# Fitting a minibinder to a strand and its neighbouring helices

How does a small protein grip a surface where oily side chains, charges and exposed backbone sit side by side? The target, a bacterial HTH cro/C1-type domain-containing protein, poses this problem with a strand of alternating hydrophobic and charged residues next to helices bearing aromatic and acidic groups.

The target sequence is: MTINTHIEIRLKNPIHPGNFIKYEVIEPLALSVTSAANILGVSRATLSALLNERAHLSPEMALRIEKAFGVSMDTLMRMQSSYDIAQTRKRAAEIKVAPYSKKSIEPNTATRKN

The starting binder, 87 residues long, is: PELSPEQLKALRKIFRKIAKKEGPDEARAVISNYIGAVRKGEDAELTVYDPDDDDEDDDGYTELQITPEQAAHARAVLRKLYRDWLQ

The predicted pose of the binder on its target:
């Protein structure tokens, strides 16, 4: 076992996976949204919502894209996760949660009353 | 507009660093994500640190900086890097 496989990738403000699919998958194939939706077996409205970044990429849709276009479902779902993390971090100051401390709660919980 | 020699060197190095550790599909996805963010006008950054690559040229850090107008050329270069890696 070695730690020399650790690589750190810093990607600031990652885009929504819908943008990636629109410009790196659909556009290079010269597909209309309607044609791409037919290929994926979904409604045009469903695909349009994803491509316009109004809907999250679901695991099922990611699998449909993998089957149809060859982009790994795992890669696509990691894009969605990275986007969500970045968006949530932008709101960090609004999310007020104190770190848990065992010192203020007896370890064996015999005296804890809630 | 085309990428400068320095930008090309950075893009190739970032692709290689990611592709060696995570595979060429991940390299394509990460770099495409960055290019897309730049194209949208986001305040985007892409930096890759590989502690095993400790030469004086990059100190293990490589950063890619492009303009939105360079996005099309950057995509073309990325596609070539991807194809070349698979061969």
């Amino acid at each position: 076992m070695t730690i020399n496989t650790h690589i750190e990738i810093r990607l600031k403000n990652p885009i929504h996976p819908g943008n990636f699919i629109k410009y790196e998958v659909i556009e290079p194939l010269a597909l209309s949204v309607t044609s791409a939706a037919n290929i994926l077996g979904v409604s045009r409205a469903t695909l349009s919502a994803l491509l316009n970044e109004r809907a999250h990429l679901s695991p099922e849709m990611a699998l449909r894209i993998e089957k149809a276009f060859g982009v790994s479902m795992d890669t696509l779902m990691r894009m969605q996760s990275s986007y969500d993390i970045a968006q949530t971090r932008k709101r960090a100051a609004e999310i007020k949660v104190a770190p848990y401390s065992k010192k203020s709660i007896e370890p064996n919980t015999a005296t804890r009353k809630n | 507009p085309e990428l400068s020699p320095e930008q090309l060197k950075a893009l190739r190095k970032i692709f290689r660093k990611i592709a060696k550790k995570e595979g060429p599909d991940e390299a394509r996805a990460v770099i495409s994500n960055y290019i897309g963010a730049v194209r949208k006008g986001e305040d985007a950054e892409l930096t890759v640190y590989d502690p095993d690559d400790d030469d004086e040229d990059d100190d293990g850090y490589t950063e890619l900086q492009i303009t939105p107008e360079q996005a099309a050329h950057a995509r073309a270069v990325l596609r070539k890097l991807y194809r070349d890696w698979l061969q």

All structures and binding outcomes here are model predictions, and experiments might show something different.

At the start, binder residues 45 to 49 pair with the target strand running from Glu8 to Lys12. The binder's second helix lies against target Leu11, Ile15 and Phe20, while Arg75, in its third helix, forms a salt bridge with target Glu24. Each round alters the best design so far, called the parent.

## Tyr34 to Lys and Leu46 to Met

With these substitutions, would you expect a stronger or weaker binder? Much weaker, by prediction.

Tyr34, in the second helix, and Leu46, in the pairing strand, both rest against target Leu11. Methionine keeps its contact but lysine does not, and binder Val48 loses target Ile9 as binder Val30 picks it up. A charge probably covers this oily patch poorly, though either substitution could contribute.

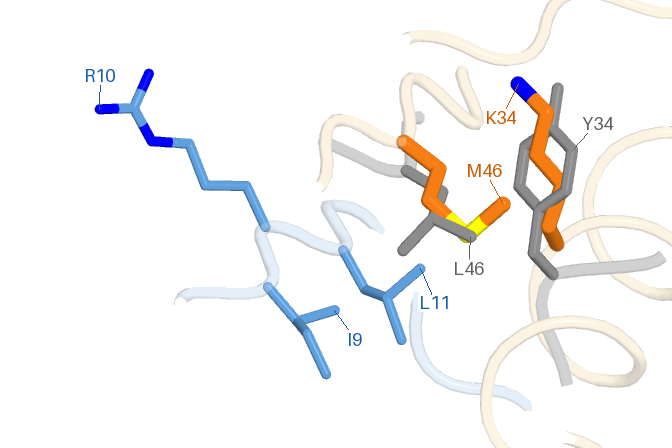
Leu46 to Met and Tyr34 to Lys beside target Ile9, Arg10 and Leu11, with old side chains gray, new ones orange and target residues blue. Each close-up shows one of several predicted models, with close polar atoms joined by dashes; the discussion ignores those that don't recur across predictions.

## Val30 to Met and Val48 to Lys

Gain, loss or no change from this pair? A large predicted loss.

Met30 reaches from the second helix to target Ile9, which valine only grazes. In the strand, Val48 touches target Ile7 and Ile9, whereas Lys48 keeps only Ile9. Binder contacts with target Glu8, Leu11 and Lys12 also drop away, suggesting a disturbance along the whole strand.

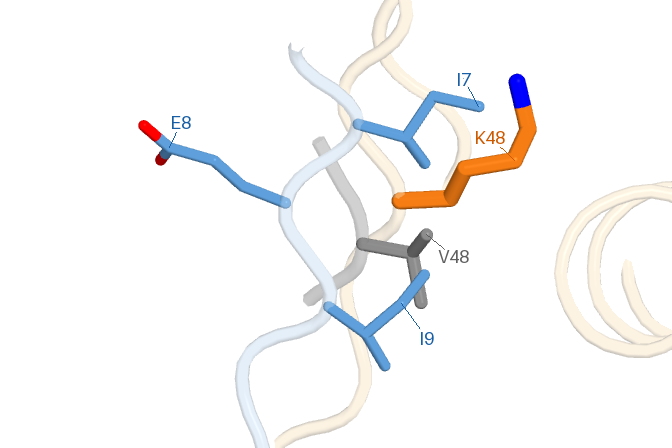
Val48 to Lys beside target Ile7, Glu8 and Ile9.

## Tyr34 to Lys, Gly36 to Arg and Asp50 to Asn

Is this variant an improvement or a regression over the parent? A severe regression in modelled binding.

Lys34 stays against target Leu11 this time. Arg36, in the second helix, gains target Ile15 and Tyr23 and a hydrogen bond to Asn19, while the binder's loop residue Asn50 settles on target Ile7. These added contacts do not explain the result, although partly burying new charges may be costly.

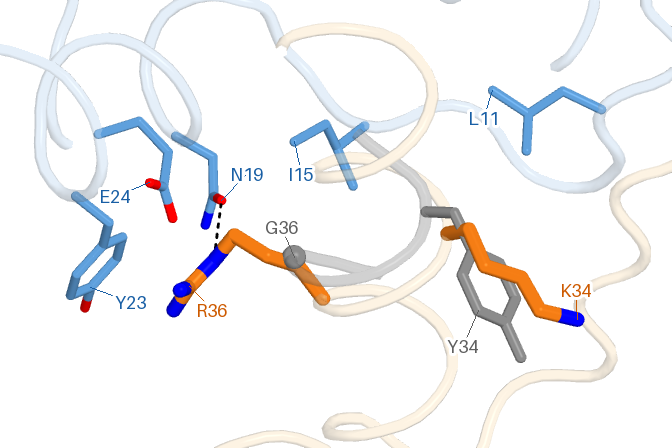
Gly36 to Arg and Tyr34 to Lys among target Leu11, Ile15, Asn19 and Tyr23.

## Glu22 to Leu and Glu42 to Ile

If both glutamates are replaced, is binding stronger or weaker? Stronger, the model predicts, and this becomes the parent.

Both glutamates only skim the target. Leu22, in the first helix, now nestles against target Ile7, and Ile42, in a loop, against target Asn13. Nonpolar side chains shed water more cheaply than carboxylates, which may explain the pair's benefit.

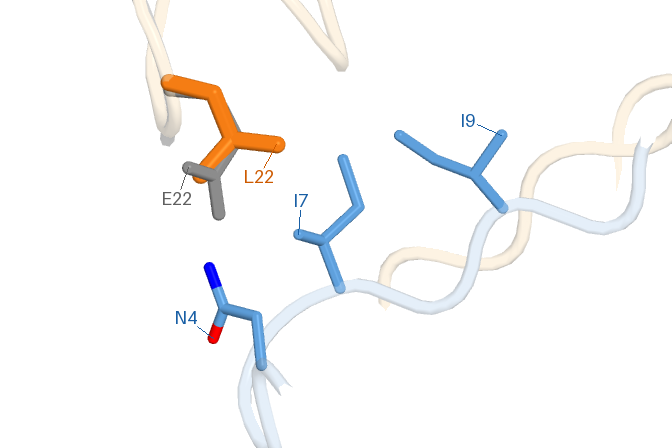
Glu22 to Leu near target Asn4, Ile7 and Ile9.

## Tyr34 to Met and Tyr49 to Val

Does replacing these tyrosines bring a gain, a loss or no change? A large computed loss.

Met34 hardly reaches target Leu11. Val49 preserves the backbone hydrogen bond to target Glu8 but lacks the ring's packing against it, and binder Val48 slips off target Ile9. Hydrophobic character alone seems not to replace the two rings, even with new hydrogen bonds elsewhere.

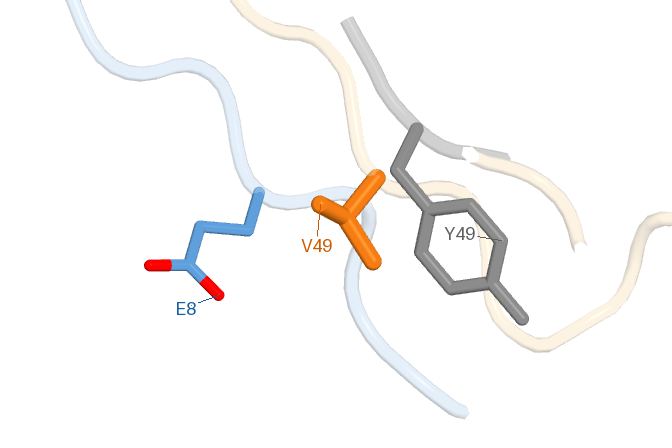
Tyr49 to Val beside target Glu8.

## Arg16 to Lys and Asp43 to Glu

Do these substitutions improve on the parent or set it back? They improve predicted binding, and both are carried forward.

Position 16, in the first helix, has no lasting target contact either way. In the loop, Glu43 keeps aspartate's salt bridge to target Lys12 and backbone hydrogen bond to target Asn13, and its longer chain also lies along Lys12. Contacts disappear elsewhere, including binder Tyr34 with target Leu11, so the cause is unclear.

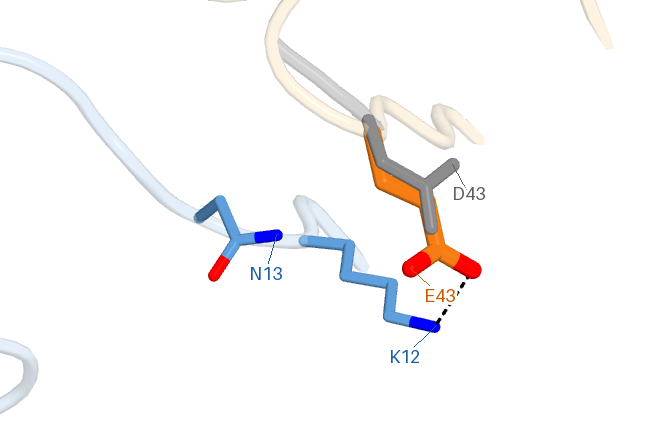
Asp43 to Glu beside target Lys12 and Asn13.

## Glu43 to Asp and Thr62 to Glu

Would you call this a stronger or weaker binder? Neither; it is predicted to be comparable, and the parent stays.

Asp43 gives up the packing on target Lys12 but retains both polar links, while binder Glu45 regains a salt bridge to that lysine. Position 62, in the second strand, remains out of steady contact. The small changes may cancel.

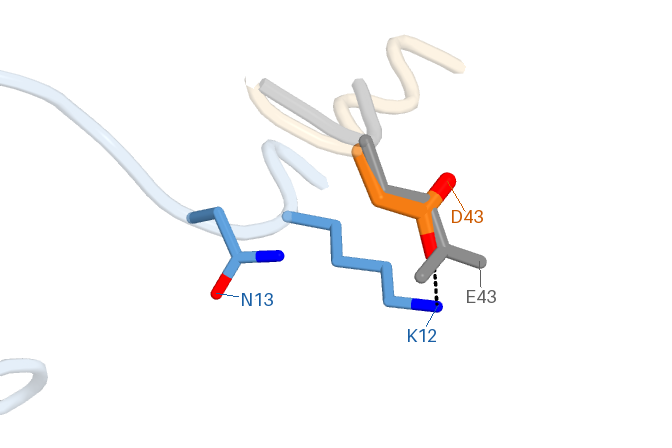
Glu43 to Asp beside target Lys12 and Asn13.

## Asn33 to Ser, Glu43 to Asp and Thr47 to Ser

Gain, loss or no change from three smaller side chains? A predicted gain, giving a new parent.

Ser33, in the second helix, gives up asparagine's packing on target Leu11 and Pro14 but still hydrogen-bonds to the backbone of target Ile15. Asp43 and Ser47 keep their backbone bonds. Meanwhile binder Glu45 bridges to target Lys12, binder Leu46 meets target Leu11, and binder Asp52 bonds to target Thr5. Less bulk may let the strand seat better.

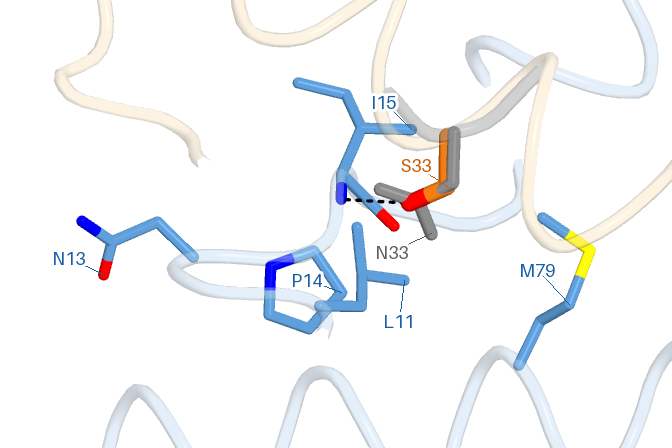
Asn33 to Ser among target Leu11, Pro14, Ile15 and Met79.

## Asp25 to Glu and Glu45 to Asp

Is exchanging these acids an improvement or a regression? A regression in predicted binding.

Position 25, in the second helix, stays at the fringe of the site. Glu45 forms salt bridges with target Arg10 and Lys12, and Asp45 loses both while keeping the backbone pairing. Aspartate probably lacks the reach.

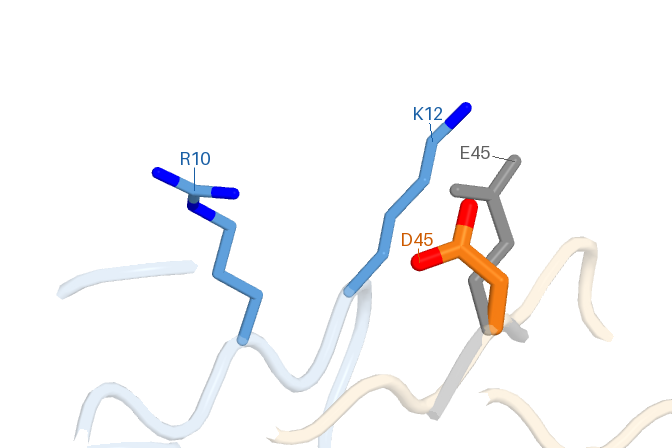
Glu45 to Asp beside target Arg10 and Lys12.

## Lys17 to Tyr, Ser33 to Gly and Ser47 to Arg

Would these three make binding stronger or weaker? Far weaker, according to the model.

Tyr17, in the first helix, gains contacts with target Glu8 and Ile9. However, Gly33 has no hydroxyl to bond with target Ile15, and Arg47 puts a positive charge against target Arg10. Repulsion, the missing bond and a more flexible helix could all contribute.

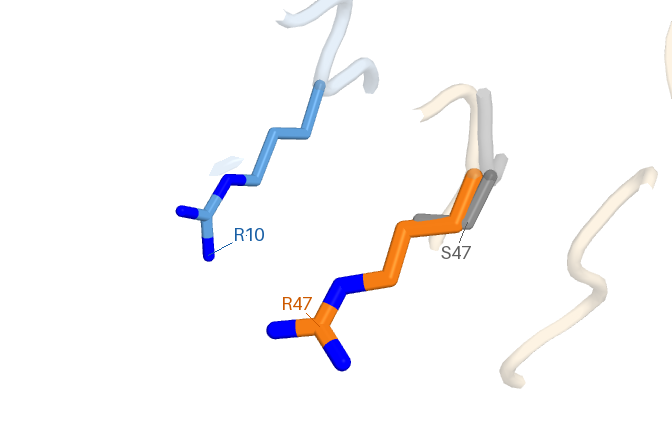
Ser47 to Arg beside target Arg10.

## Val48 to Ala, Tyr49 to Lys and Arg75 to Thr

Is this round a gain, a loss or no change? A heavy predicted loss.

Backbone pairing with target Glu8 survives, but Ala48 no longer covers target Ile7 and Ile9, and Lys49 loses tyrosine's packing. Thr75 gives up arginine's contact with target Tyr23 and its salt bridge to target Glu24. Backbone pairing apparently needs side-chain support.

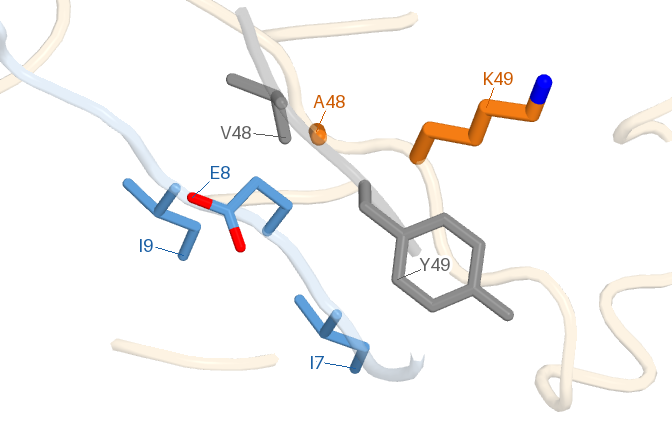
Tyr49 to Lys and Val48 to Ala along target Ile7, Glu8 and Ile9.

## Asp25 to Tyr, Arg28 to Phe and Ser47 to Thr

Is this variant an advance on the parent or a regression? Neither; it is modelled on par and is not kept.

From the second helix, Tyr25 gains target Phe20, Val71 and Thr75, while Phe28 keeps arginine's contact with target Phe20 and adds Glu24. Thr47 preserves the backbone bond to target Arg10. Binder Ser32 and Asp52 lose contacts, perhaps offsetting the aromatic packing.

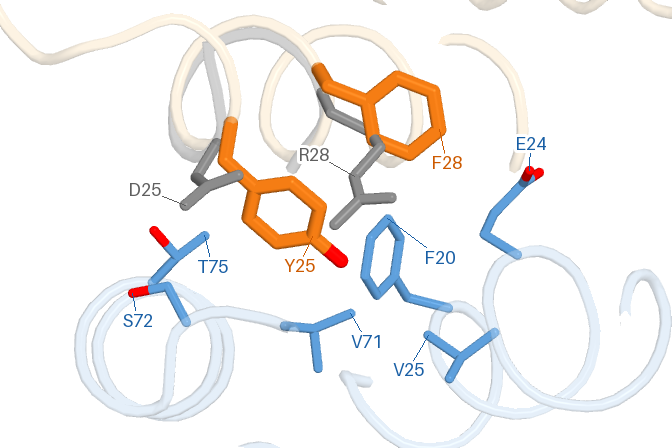
Asp25 to Tyr and Arg28 to Phe near target Phe20, Glu24, Val71 and Thr75.

## Pro51 to Leu and Arg79 to Phe

Should this pair give a stronger or weaker binder? A much weaker one, by prediction.

In the loop, Leu51 trades proline's contact with target Thr5 for packing and a backbone bond with target His6. Arg79, in the third helix, ties together the target's Glu24, Glu27, Pro28 and Tyr23 backbone, and phenylalanine holds none of them. Losing a positive charge at this acidic patch is a plausible cost, though it is not tested alone.

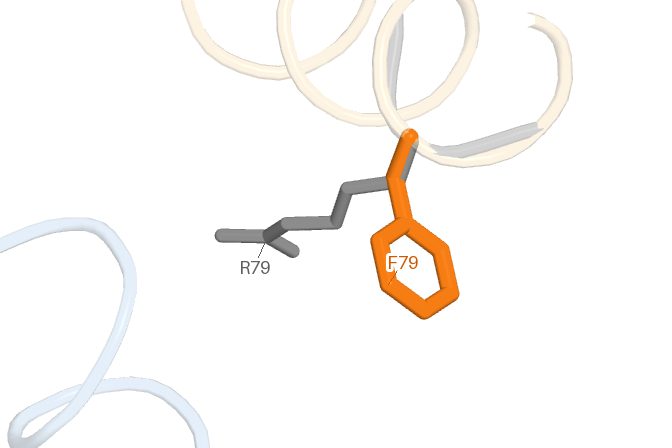
Arg79 to Phe, with the old binder laid onto the new pose and no target residue near enough to draw.

## Ala44 to Pro and Ser47 to Thr

Gain, loss or no change here? A large computed loss.

Position 44 still only brushes target Lys12, and Thr47 still pairs with target Arg10. Yet binder Glu45 loses its salt bridge to target Lys12, as does binder Arg79 to target Glu27. Since Thr47 also appears in a neutral round, proline may be straining the loop that enters the strand, but the contacts cannot establish this.

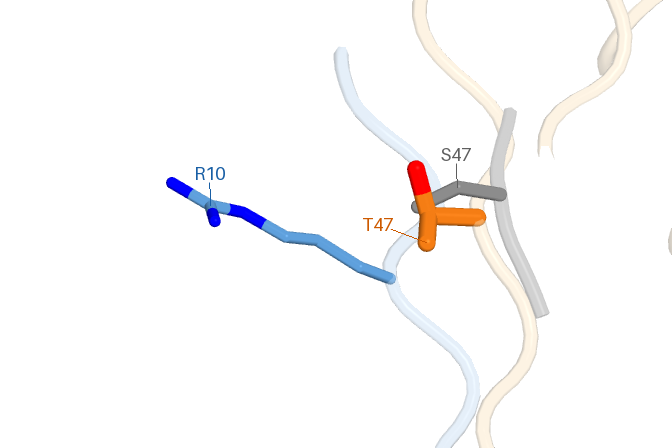
Ser47 to Thr beside target Arg10.

## Lys40 to Trp and Ala44 to Glu

Does binding improve or regress with these two? It is predicted to regress sharply.

Trp40, in the second helix, forfeits lysine's salt bridge to target Glu53. Glu44 gains contacts along target Leu11 to Asn13, but binder Asp43 loses both polar links and binder Glu45 its backbone bond. The new contacts appear to displace existing ones.

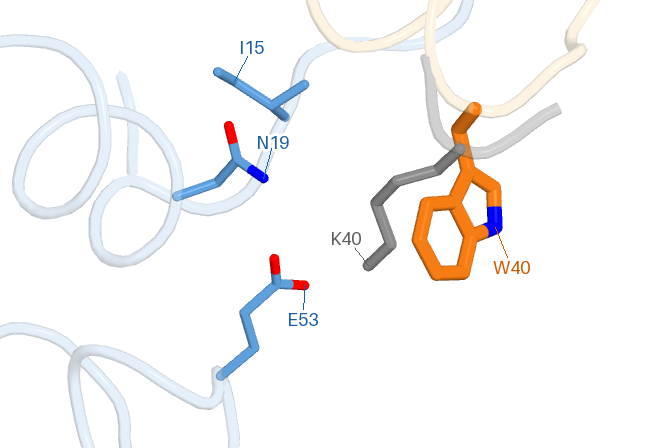
Lys40 to Trp near target Ile15, Asn19 and Glu53.

## Ala37 to Trp and Tyr49 to Leu

Would you expect stronger or weaker binding from this pair? Far weaker, the model predicts.

In the parent, Ala37 of the second helix sits just off target Asn13 and Ile15, and Tyr49 lies against target Glu8. The variant cannot be placed reliably, so its contacts are unknown. Crowding by tryptophan and loss of the tyrosine ring are both possible causes.

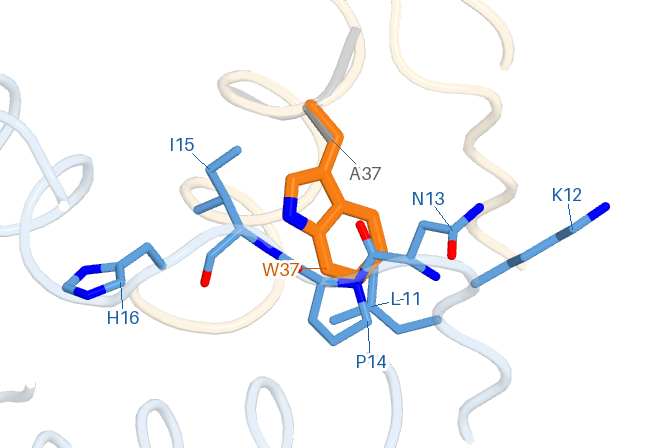
Ala37 to Trp, with the variant laid onto the parent's pose, beside target Leu11 through His16.

## The resulting design

The best design comes from the eighth round and is predicted to bind far better than the start, with a confidently modelled interface. It carries Arg16 to Lys, Glu22 to Leu, Asn33 to Ser, Glu42 to Ile and Thr47 to Ser, with position 43 back at aspartate.

Its sequence is: PELSPEQLKALRKIFKKIAKKLGPDEARAVISSYIGAVRKGIDAELSVYDPDDDDEDDDGYTELQITPEQAAHARAVLRKLYRDWLQ

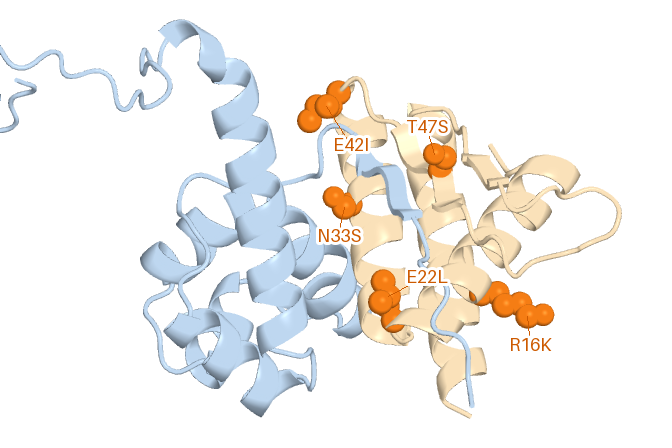
The final complex, with the target pale blue, the binder pale orange and side chains that differ from the start as orange spheres.

## What this target wants

The predictions favor a binder strand paired with target Glu8, Arg10 and Lys12, supported by nonpolar side chains at binder positions 18, 22, 46 and 48 that cover target Ile7, Ile9 and Leu11. They also favor keeping the binder's tyrosines at 34 and 49, a small hydrogen-bonding residue at 33, a nonpolar one at 42 and a small neutral one at 47.

Around this core, the favored charges are complementary. An acid at binder position 43 and the long Glu45 face the target's basic strand residues, binder Lys40 meets target Glu53, and binder Arg75 and Arg79 meet the acidic patch of target Glu24 and Glu27.

Because every round combines substitutions, lessons about single positions remain inferences. With that caution, the predictions argue against lysine at binder positions 34 or 48, arginine at 47, proline or glutamate at 44, great bulk at 37, and trading the salt bridges at 40 or 79 for aromatic rings.